# Side-chain substitutions in a minibinder against nuclear transport factor 2

Target, nuclear transport factor 2: MSDYASIAKSFVNHYYGTFDNTNTRSSLTSLYRPDSYLVWEGQPSQGPENIMAALSRSELNVVKTQLTTIDPVPISNSGILVVVIGNLFVDHAYDRPLKFSSTFLLQPTPGQAGGYFIEGQIFRLFLD

Starting binder, 92 residues: SEPDGPGDIRFYVRASSTMEAMKAFIQLIRAGRAVEGVEDPAERHRLLTASVAEIVEQARREHPIVNVLLEAVVDKDGRIARVPRKPISALQ

A model of the two together, with the target as the first chain:
Amino acid sequence: MSDYASIAKSFVNHYYGTFDNTNTRSSLTSLYRPDSYLVWEGQPSQGPENIMAALSRSELNVVKTQLTTIDPVPISNSGILVVVIGNLFVDHAYDRPLKFSSTFLLQPTPGQAGGYFIEGQIFRLFLD
Amino acid sequence: SEPDGPGDIRFYVRASSTMEAMKAFIQLIRAGRAVEGVEDPAERHRLLTASVAEIVEQARREHPIVNVLLEAVVDKDGRIARVPRKPISALQ
């Protein structure tokens, strides 16, 4: 059995648990490589510095995420494609969730057994 | 105005991107909270309507190109009833 589904679930739960706390969010830098890319609402960023700048917008200073769906698919080179559906709450507005979709293209980290890095990521927000 | 029920006022906040729409969403939430301590519903309604109108006017000045339209409703009791979003296919 591939544990890819268990790996994907652990990865995205860790990702968003870390993302939700601005005191720990910066540690997500280590999950990106120089050729990693993020497309945030259609705006591309490449590399850890540019990606972390995109995640540091003031609109995201007070957030909470709640994952409702995690759909992993194994891909070539032992990678994992993960589609995530969830709720984003901004500014403590827990009665007004914003739906989001996120996609992660995960690849094994060279030299780190069981570790993965984010090769590519997409984030799409739904305000309706 | 085109309210969803009697006494409701609907507003549309212009935005050039989803992130600007999210900024406006936060402003609307905060405007609603700012009047929660006002006991008189008519006074709440007047104050909130004025605050939302200012948010709408500021967005209009700041975003001449409109790609997203954020809908807000001030209900008759002076609360933000809902804050939906509708994308604009064409500016007309």
């Amino acid at each position: 059995m591939s544990d890819y589904a268990s790996i994907a679930k652990s990865f995205v739960n860790h990702y968003y648990g870390t993302f939700d706390n601005t005191n720990t969010r910066s540690s997500l830098t280590s999950l990106y490589r120089p050729d990693s890319y993020l497309v945030w609402e259609g705006q591309p960023s490449q590399g850890p510095e540019n990606i972390m700048a995109a995640l540091s917008r003031s609109e995201l200073n007070v957030v909470k995420t709640q994952l409702t769906t995690i759909d992993p698919v194994p891909i070539s080179n032992s990678g994992i494609l993960v589609v995530v559906i969830g709720n984003l709450f901004v500014d403590h507005a827990y009665d007004r969730p914003l739906k989001f979709s996120s996609t992660f293209l995960l690849q094994p980290t060279p030299g780190q057994a069981g570790g993965y890095f984010i090769e590519g990521q997409i984030f799409r927000l739904f305000l309706d | 105005s085109e309210p969803d029920g009697p006494g409701d006022i609907r507003f549309y906040v212009r935005a050039s991107s989803t992130m600007e729409a999210m900024k406006a969403f936060i402003q609307l939430i905060r405007a609603g909270r700012a009047v929660e301590g006002v006991e008189d519903p008519a006074e709440r309604h007047r104050l909130l309507t004025a605050s939302v109108a200012e948010i709408v006017e500021q967005a209009r000045r700041e975003h001449p190109i409109v790609n997203v339209l954020l809908e807000a409703v001030v209900d008759k009791d002076g609360r933000i009833a809902r804050v939906p979003r509708k994308p604009i296919s064409a500016l007309q």

All structures and binding effects described here are predicted by computation rather than measured in a laboratory.

The target site combines hydrophobic strand residues (Trp40, Val90, Leu98, Leu125) with loops carrying acidic groups (Glu41, Glu59, Asp91, Asp128), basic groups (Arg57, Arg96) and nonpolar side chains (Leu60, Ala93, Leu127). The binder meets it mainly through helix 1, with further contacts from a loop and strand 3. Each variant is made from, and compared with, the current lead, meaning the best design so far.

## Met22Lys

Binder Met22, in helix 1, rests against target Glu59, Leu60 and Leu125. Replacing it with lysine is predicted to weaken binding. The variant has no reliable modelled pose, but the cost of placing a charge beside leucines probably outweighs any attraction to Glu59.

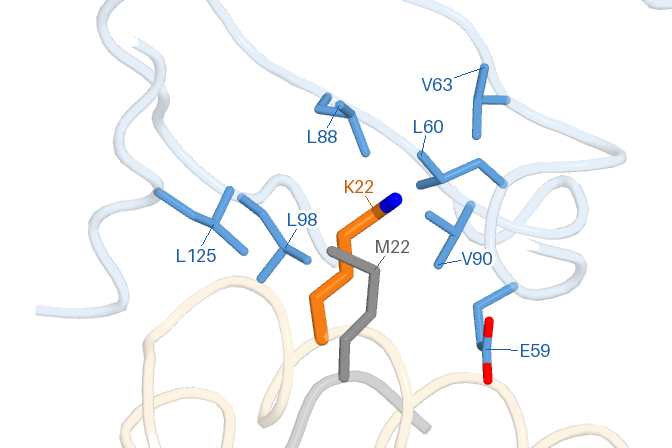
Met22Lys is shown with the old side chain in gray, the new one in orange, and target residues including Glu59, Leu60 and Leu125 in blue. These views use one predicted model apiece and draw its polar contacts as dashes; a bond that most other predictions lack is treated as absent in the text.

## Ile29Arg

Farther along helix 1, arginine replaces Ile29, which touches target Ala93 and Arg96. Predicted affinity decreases. The new contacts are uncertain, though repulsion from Arg96 is a plausible cause.

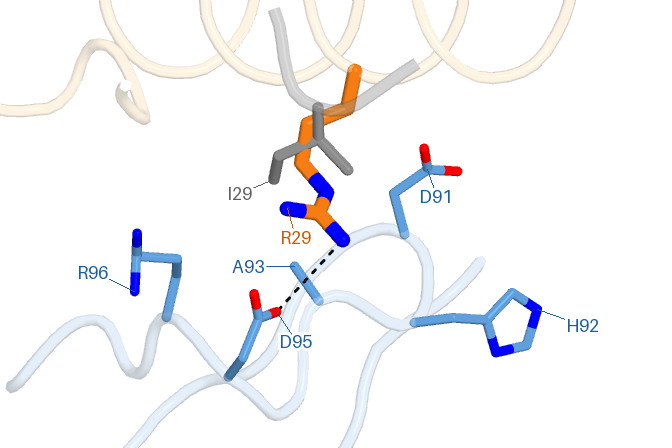
Ile29Arg is shown near target Asp91, His92, Ala93, Asp95 and Arg96.

## Arg33Thr

Arg33 of helix 1 forms a salt bridge with target Asp91 and a hydrogen bond to its backbone. Threonine here is expected to hurt. The complex cannot be modelled with confidence, but a short, neutral side chain presumably supplies neither interaction.

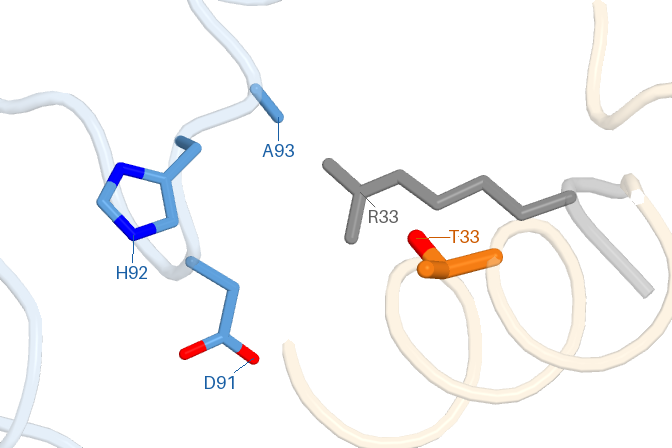
Arg33Thr appears beside target Asp91, His92 and Ala93.

## Arg30Pro

One helical turn earlier, binder Arg30 lies against target Asp91 and also forms a salt bridge with it. With proline, predicted affinity falls. No dependable pose emerges; proline removes the charge and, lacking a backbone NH, may distort the helix.

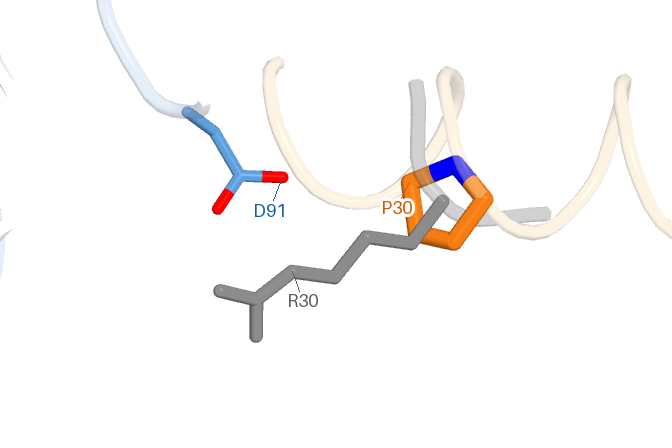
Arg30Pro is overlaid on the earlier design's pose, next to target Asp91.

## Arg30His

Histidine now takes the place of the same arginine opposite target Asp91. This substitution is predicted to weaken binding, and its geometry is unresolved. Histidine is mostly neutral and easier for a helix to accommodate than proline, so loss of the salt bridge could explain both results.

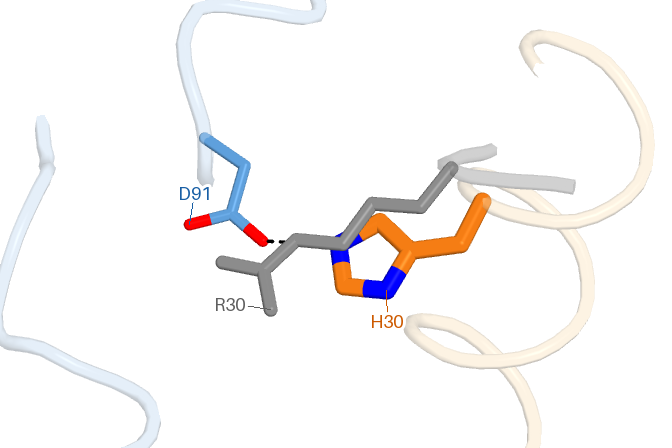
Arg30His is drawn with target Asp91.

## Phe25Met

The ring of Phe25, in helix 1, sits against target Val90, Arg96 and Leu98. Exchanging it for methionine lowers predicted affinity. The binder's placement is uncertain, but a flexible chain may cover this patch less well than a broad, rigid ring.

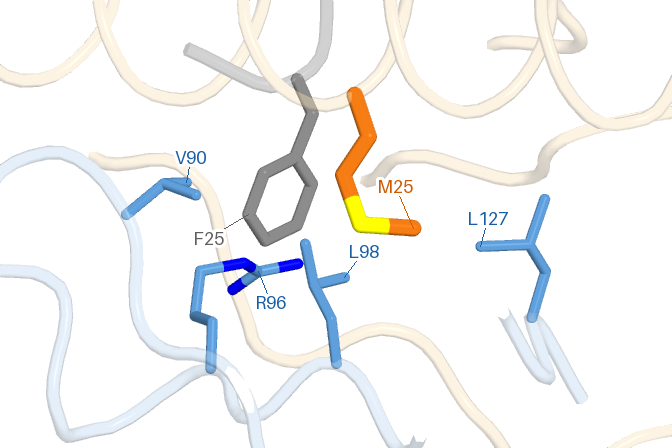
Phe25Met is shown among target Val90, Arg96, Leu98 and Leu127.

## Ala81Ser

In binder strand 3, serine replaces Ala81, which only grazes target Arg96. Predicted affinity is essentially unchanged, and the substitution is not kept. Serine makes the same marginal contact, suggesting that its hydroxyl adds little at this edge of the interface.

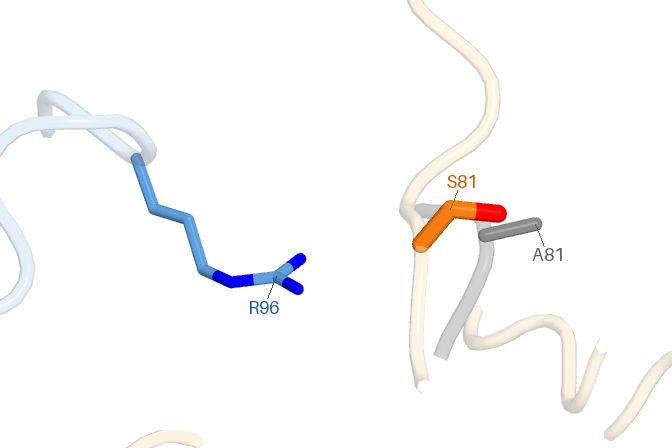
Ala81Ser appears alongside target Arg96.

## Phe25Asn

This variant puts asparagine in place of binder Phe25, the ring facing target Val90, Arg96 and Leu98. The change is expected to hurt. There is no trustworthy pose to inspect, but together with the methionine result it suggests that this patch prefers a large aromatic surface.

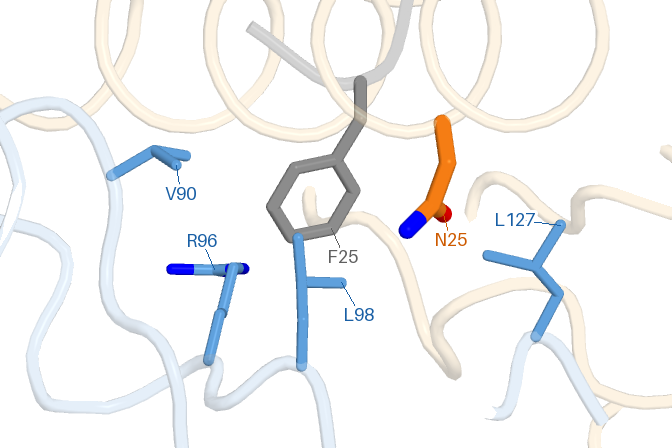
Phe25Asn is drawn with target Val90, Arg96, Leu98 and Leu127.

## Ile26Thr

Ile26, in helix 1, nestles against target Glu59, Val90 and Asp91. Predicted affinity decreases when it becomes threonine. New contacts cannot be assigned reliably. Threonine keeps the branched shape but is smaller and more polar, so it probably covers Val90 less well.

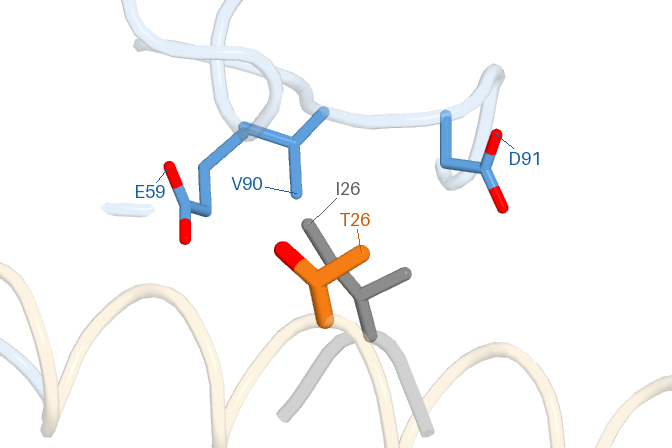
Ile26Thr is shown against target Glu59, Val90 and Asp91.

## Arg33Lys

Lysine replaces binder Arg33, which engages both the side chain and backbone of target Asp91. The substitution is predicted to weaken binding. Although the pose is uncertain, charge alone appears insufficient: arginine's reach and its hydrogen-bonding guanidinium group may both matter.

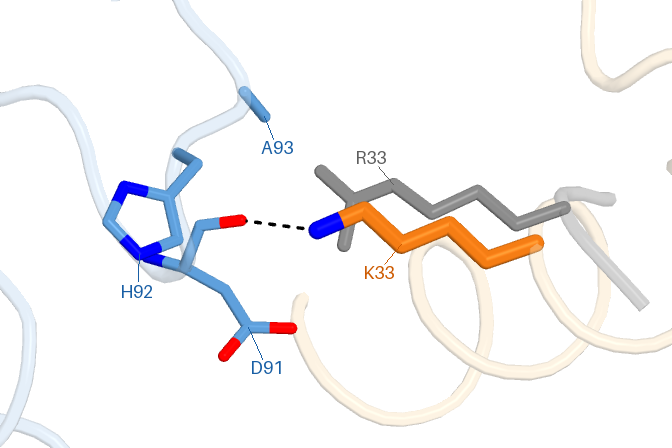
Arg33Lys appears with target Asp91, His92 and Ala93.

## Lys23Glu

Lys23 of helix 1 lies alongside target Glu59. Reversing its charge with glutamate reduces predicted affinity. Modelling does not settle on a bound arrangement, but repulsion between the carboxylates is a reasonable explanation.

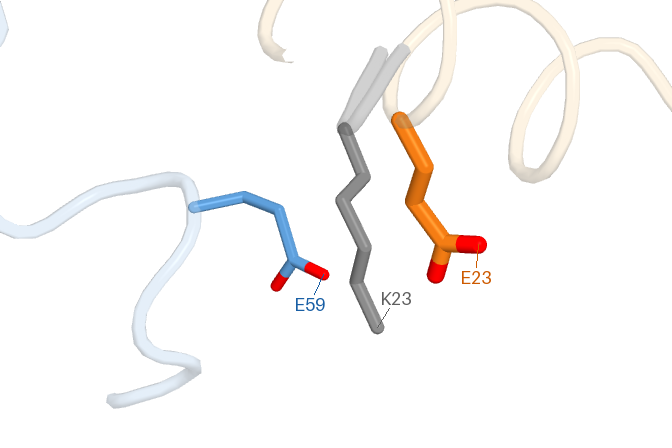
Lys23Glu is shown next to target Glu59.

## Arg33Leu

Here binder Arg33, with its salt bridge and hydrogen bond to target Asp91, becomes leucine. This is expected to hurt, and no reliable pose results. Leucine suits helices but its side chain can make neither interaction. Threonine, lysine and leucine together point to a specific preference for arginine.

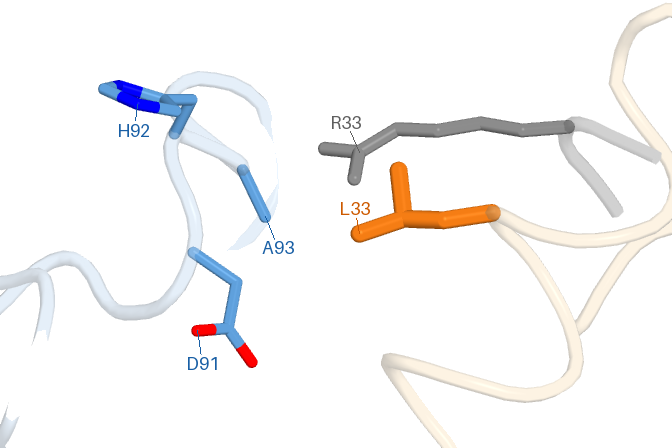
Arg33Leu is drawn beside target Asp91, His92 and Ala93.

## Met22Leu

The current lead is still the starting binder, whose Met22 touches target Glu59, Leu60 and Leu125. With leucine at this position, predicted affinity increases greatly, and the variant becomes the current lead.

Leu22 retains contact with target Glu59 and Leu125 and meets Val90 instead of Leu60. Its branched, less flexible side chain probably fits the hydrophobic strand surface more snugly. Read alongside Met22Lys, this suggests that both nonpolar character and shape count here.

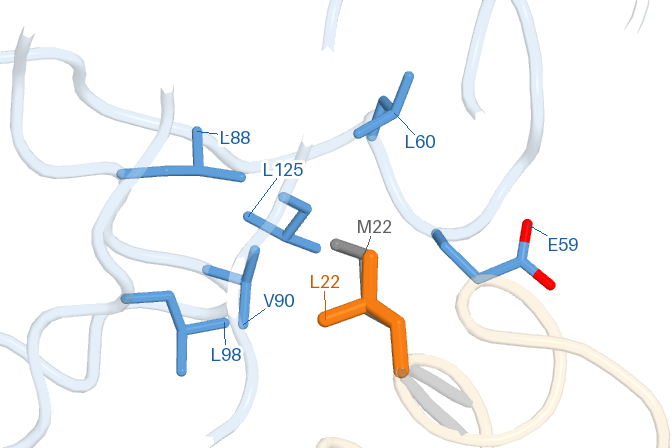
Met22Leu is shown among target residues including Glu59, Leu60, Val90 and Leu125.

## Met19Gln

In the current lead, Met19 of helix 1 contacts target Trp40, Glu41 and Arg57. Glutamine in its place is predicted to weaken binding sharply.

Gln19 keeps only the Arg57 contact. Packing is also lost between binder Thr18 and target Leu125, binder Phe25 and target Arg96, and binder Arg30 and target Asp91. An amide is probably a poorer partner for tryptophan than methionine's thioether, and the wider losses may reflect a shift of the helix.

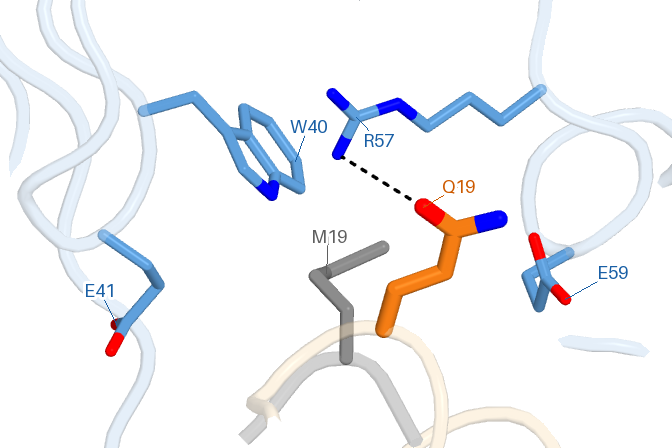
Met19Gln appears with target Trp40, Glu41, Arg57 and Glu59.

## Pro84Arg

Arginine replaces Pro84, a residue of binder strand 3 that just brushes target Leu127. The substitution is predicted to strengthen binding greatly, and it joins Leu22 in the current lead.

Arg84 lies against target Asp128, and neighbouring binder Arg85 gains a backbone-to-backbone hydrogen bond with target Leu127. Removing proline may free the strand to make that bond, while a positive charge plausibly suits Asp128; this variant cannot separate the two effects. Elsewhere, binder Met19 trades target Glu41 for Leu60, binder Thr18 loses target Leu127, and binder Glu20 comes near the like-charged target Glu59.

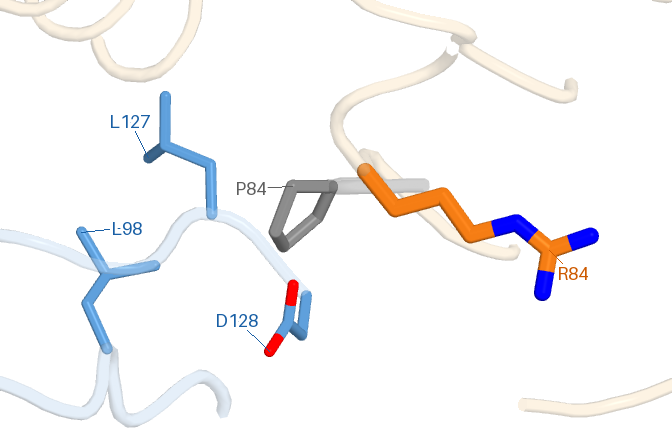
Pro84Arg is shown with target Leu98, Leu127 and Asp128.

## Ile80Tyr

Binder loop residue Ile80 leans on target Arg96 and hydrogen-bonds to it through its own backbone. Substituting tyrosine decreases predicted affinity. Tyr80 makes only glancing contact with Arg96, the hydrogen bond disappears, and binder Met19 loses touch with target Leu60. The bulkier ring may push the loop out of position.

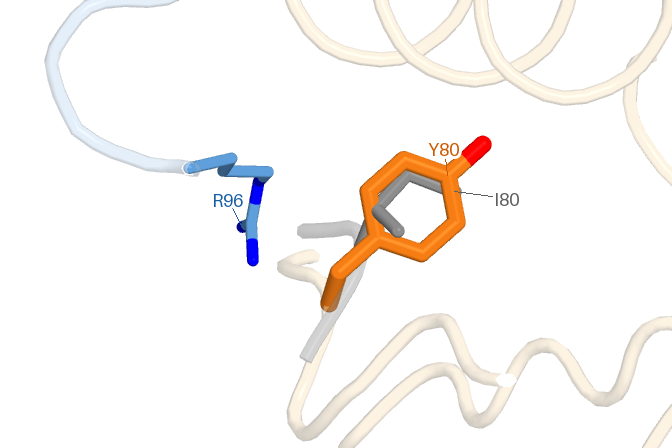
Ile80Tyr is drawn beside target Arg96.

## Met19Asp

Binder Met19 now sits against target Trp40, Arg57 and Leu60. Changing it to aspartate is expected to hurt severely, so methionine stays.

Asp19 forms a hydrogen bond with Trp40 and a salt bridge with Arg57, and binder Glu20 is no longer close to target Glu59. These changes look favorable and do not explain the outcome. As with glutamine, the likely cost is lost nonpolar packing, together with stripping water from a polar group.

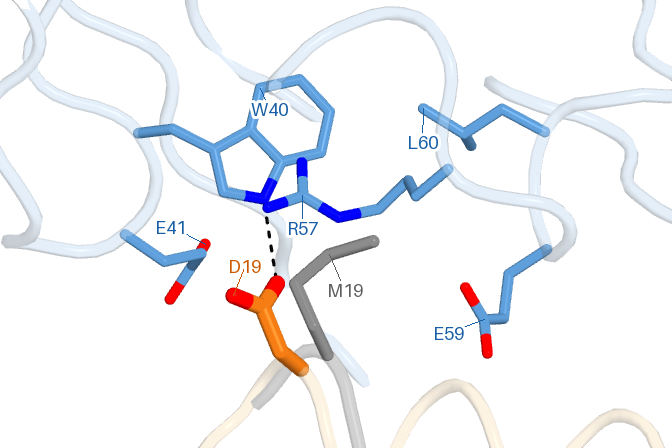
Met19Asp is shown among target Trp40, Glu41, Arg57, Glu59 and Leu60.

## The final design: Met22Leu with Pro84Arg

The best design overall carries Met22Leu and Pro84Arg. Its predicted affinity is far higher than that of the starting binder, and its interface is modelled with confidence.

Final sequence: SEPDGPGDIRFYVRASSTMEALKAFIQLIRAGRAVEGVEDPAERHRLLTASVAEIVEQARREHPIVNVLLEAVVDKDGRIARVRRKPISALQ

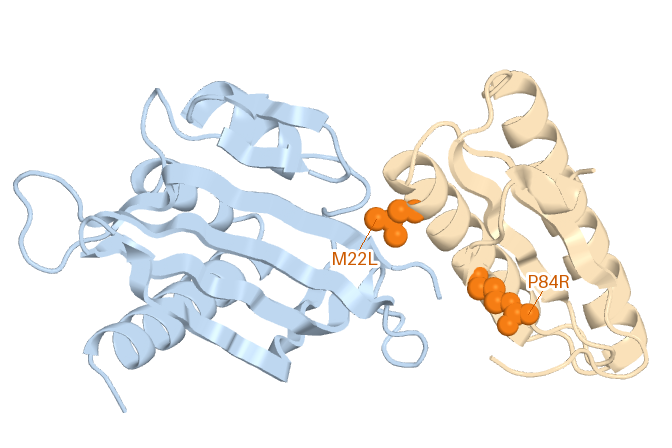
The whole final complex has the target in pale blue and the binder in pale orange, with the Met22Leu and Pro84Arg side chains as orange spheres.

## What this target wants from a binder

The predictions favor a helix with a well-fitted hydrophobic face. On the binder, that means methionine at 19 against target Trp40, leucine at 22 against target Val90 and Leu125, phenylalanine at 25 over target Val90 and Leu98, and isoleucines at 26 and 29.

Around this face, they favor positive side chains near the target's acidic loop residues: lysine at 23 by Glu59, arginines at 30 and 33 by Asp91, and arginine at 84 by Asp128. The preferred model also has hydrogen bonds from the backbone of binder Ile80 to target Arg96 and between the backbones of binder Arg85 and target Leu127. Binder Thr18 hydrogen-bonds to target Glu41, although no variant tests its importance.

The predictions argue against polar or charged residues on the hydrophobic face, even where they offer a new salt bridge. They also disfavor methionine in place of Leu22 or Phe25, glutamate at 23, tyrosine at 80, proline at 84, and giving up either arginine facing target Asp91, with even lysine falling short at 33.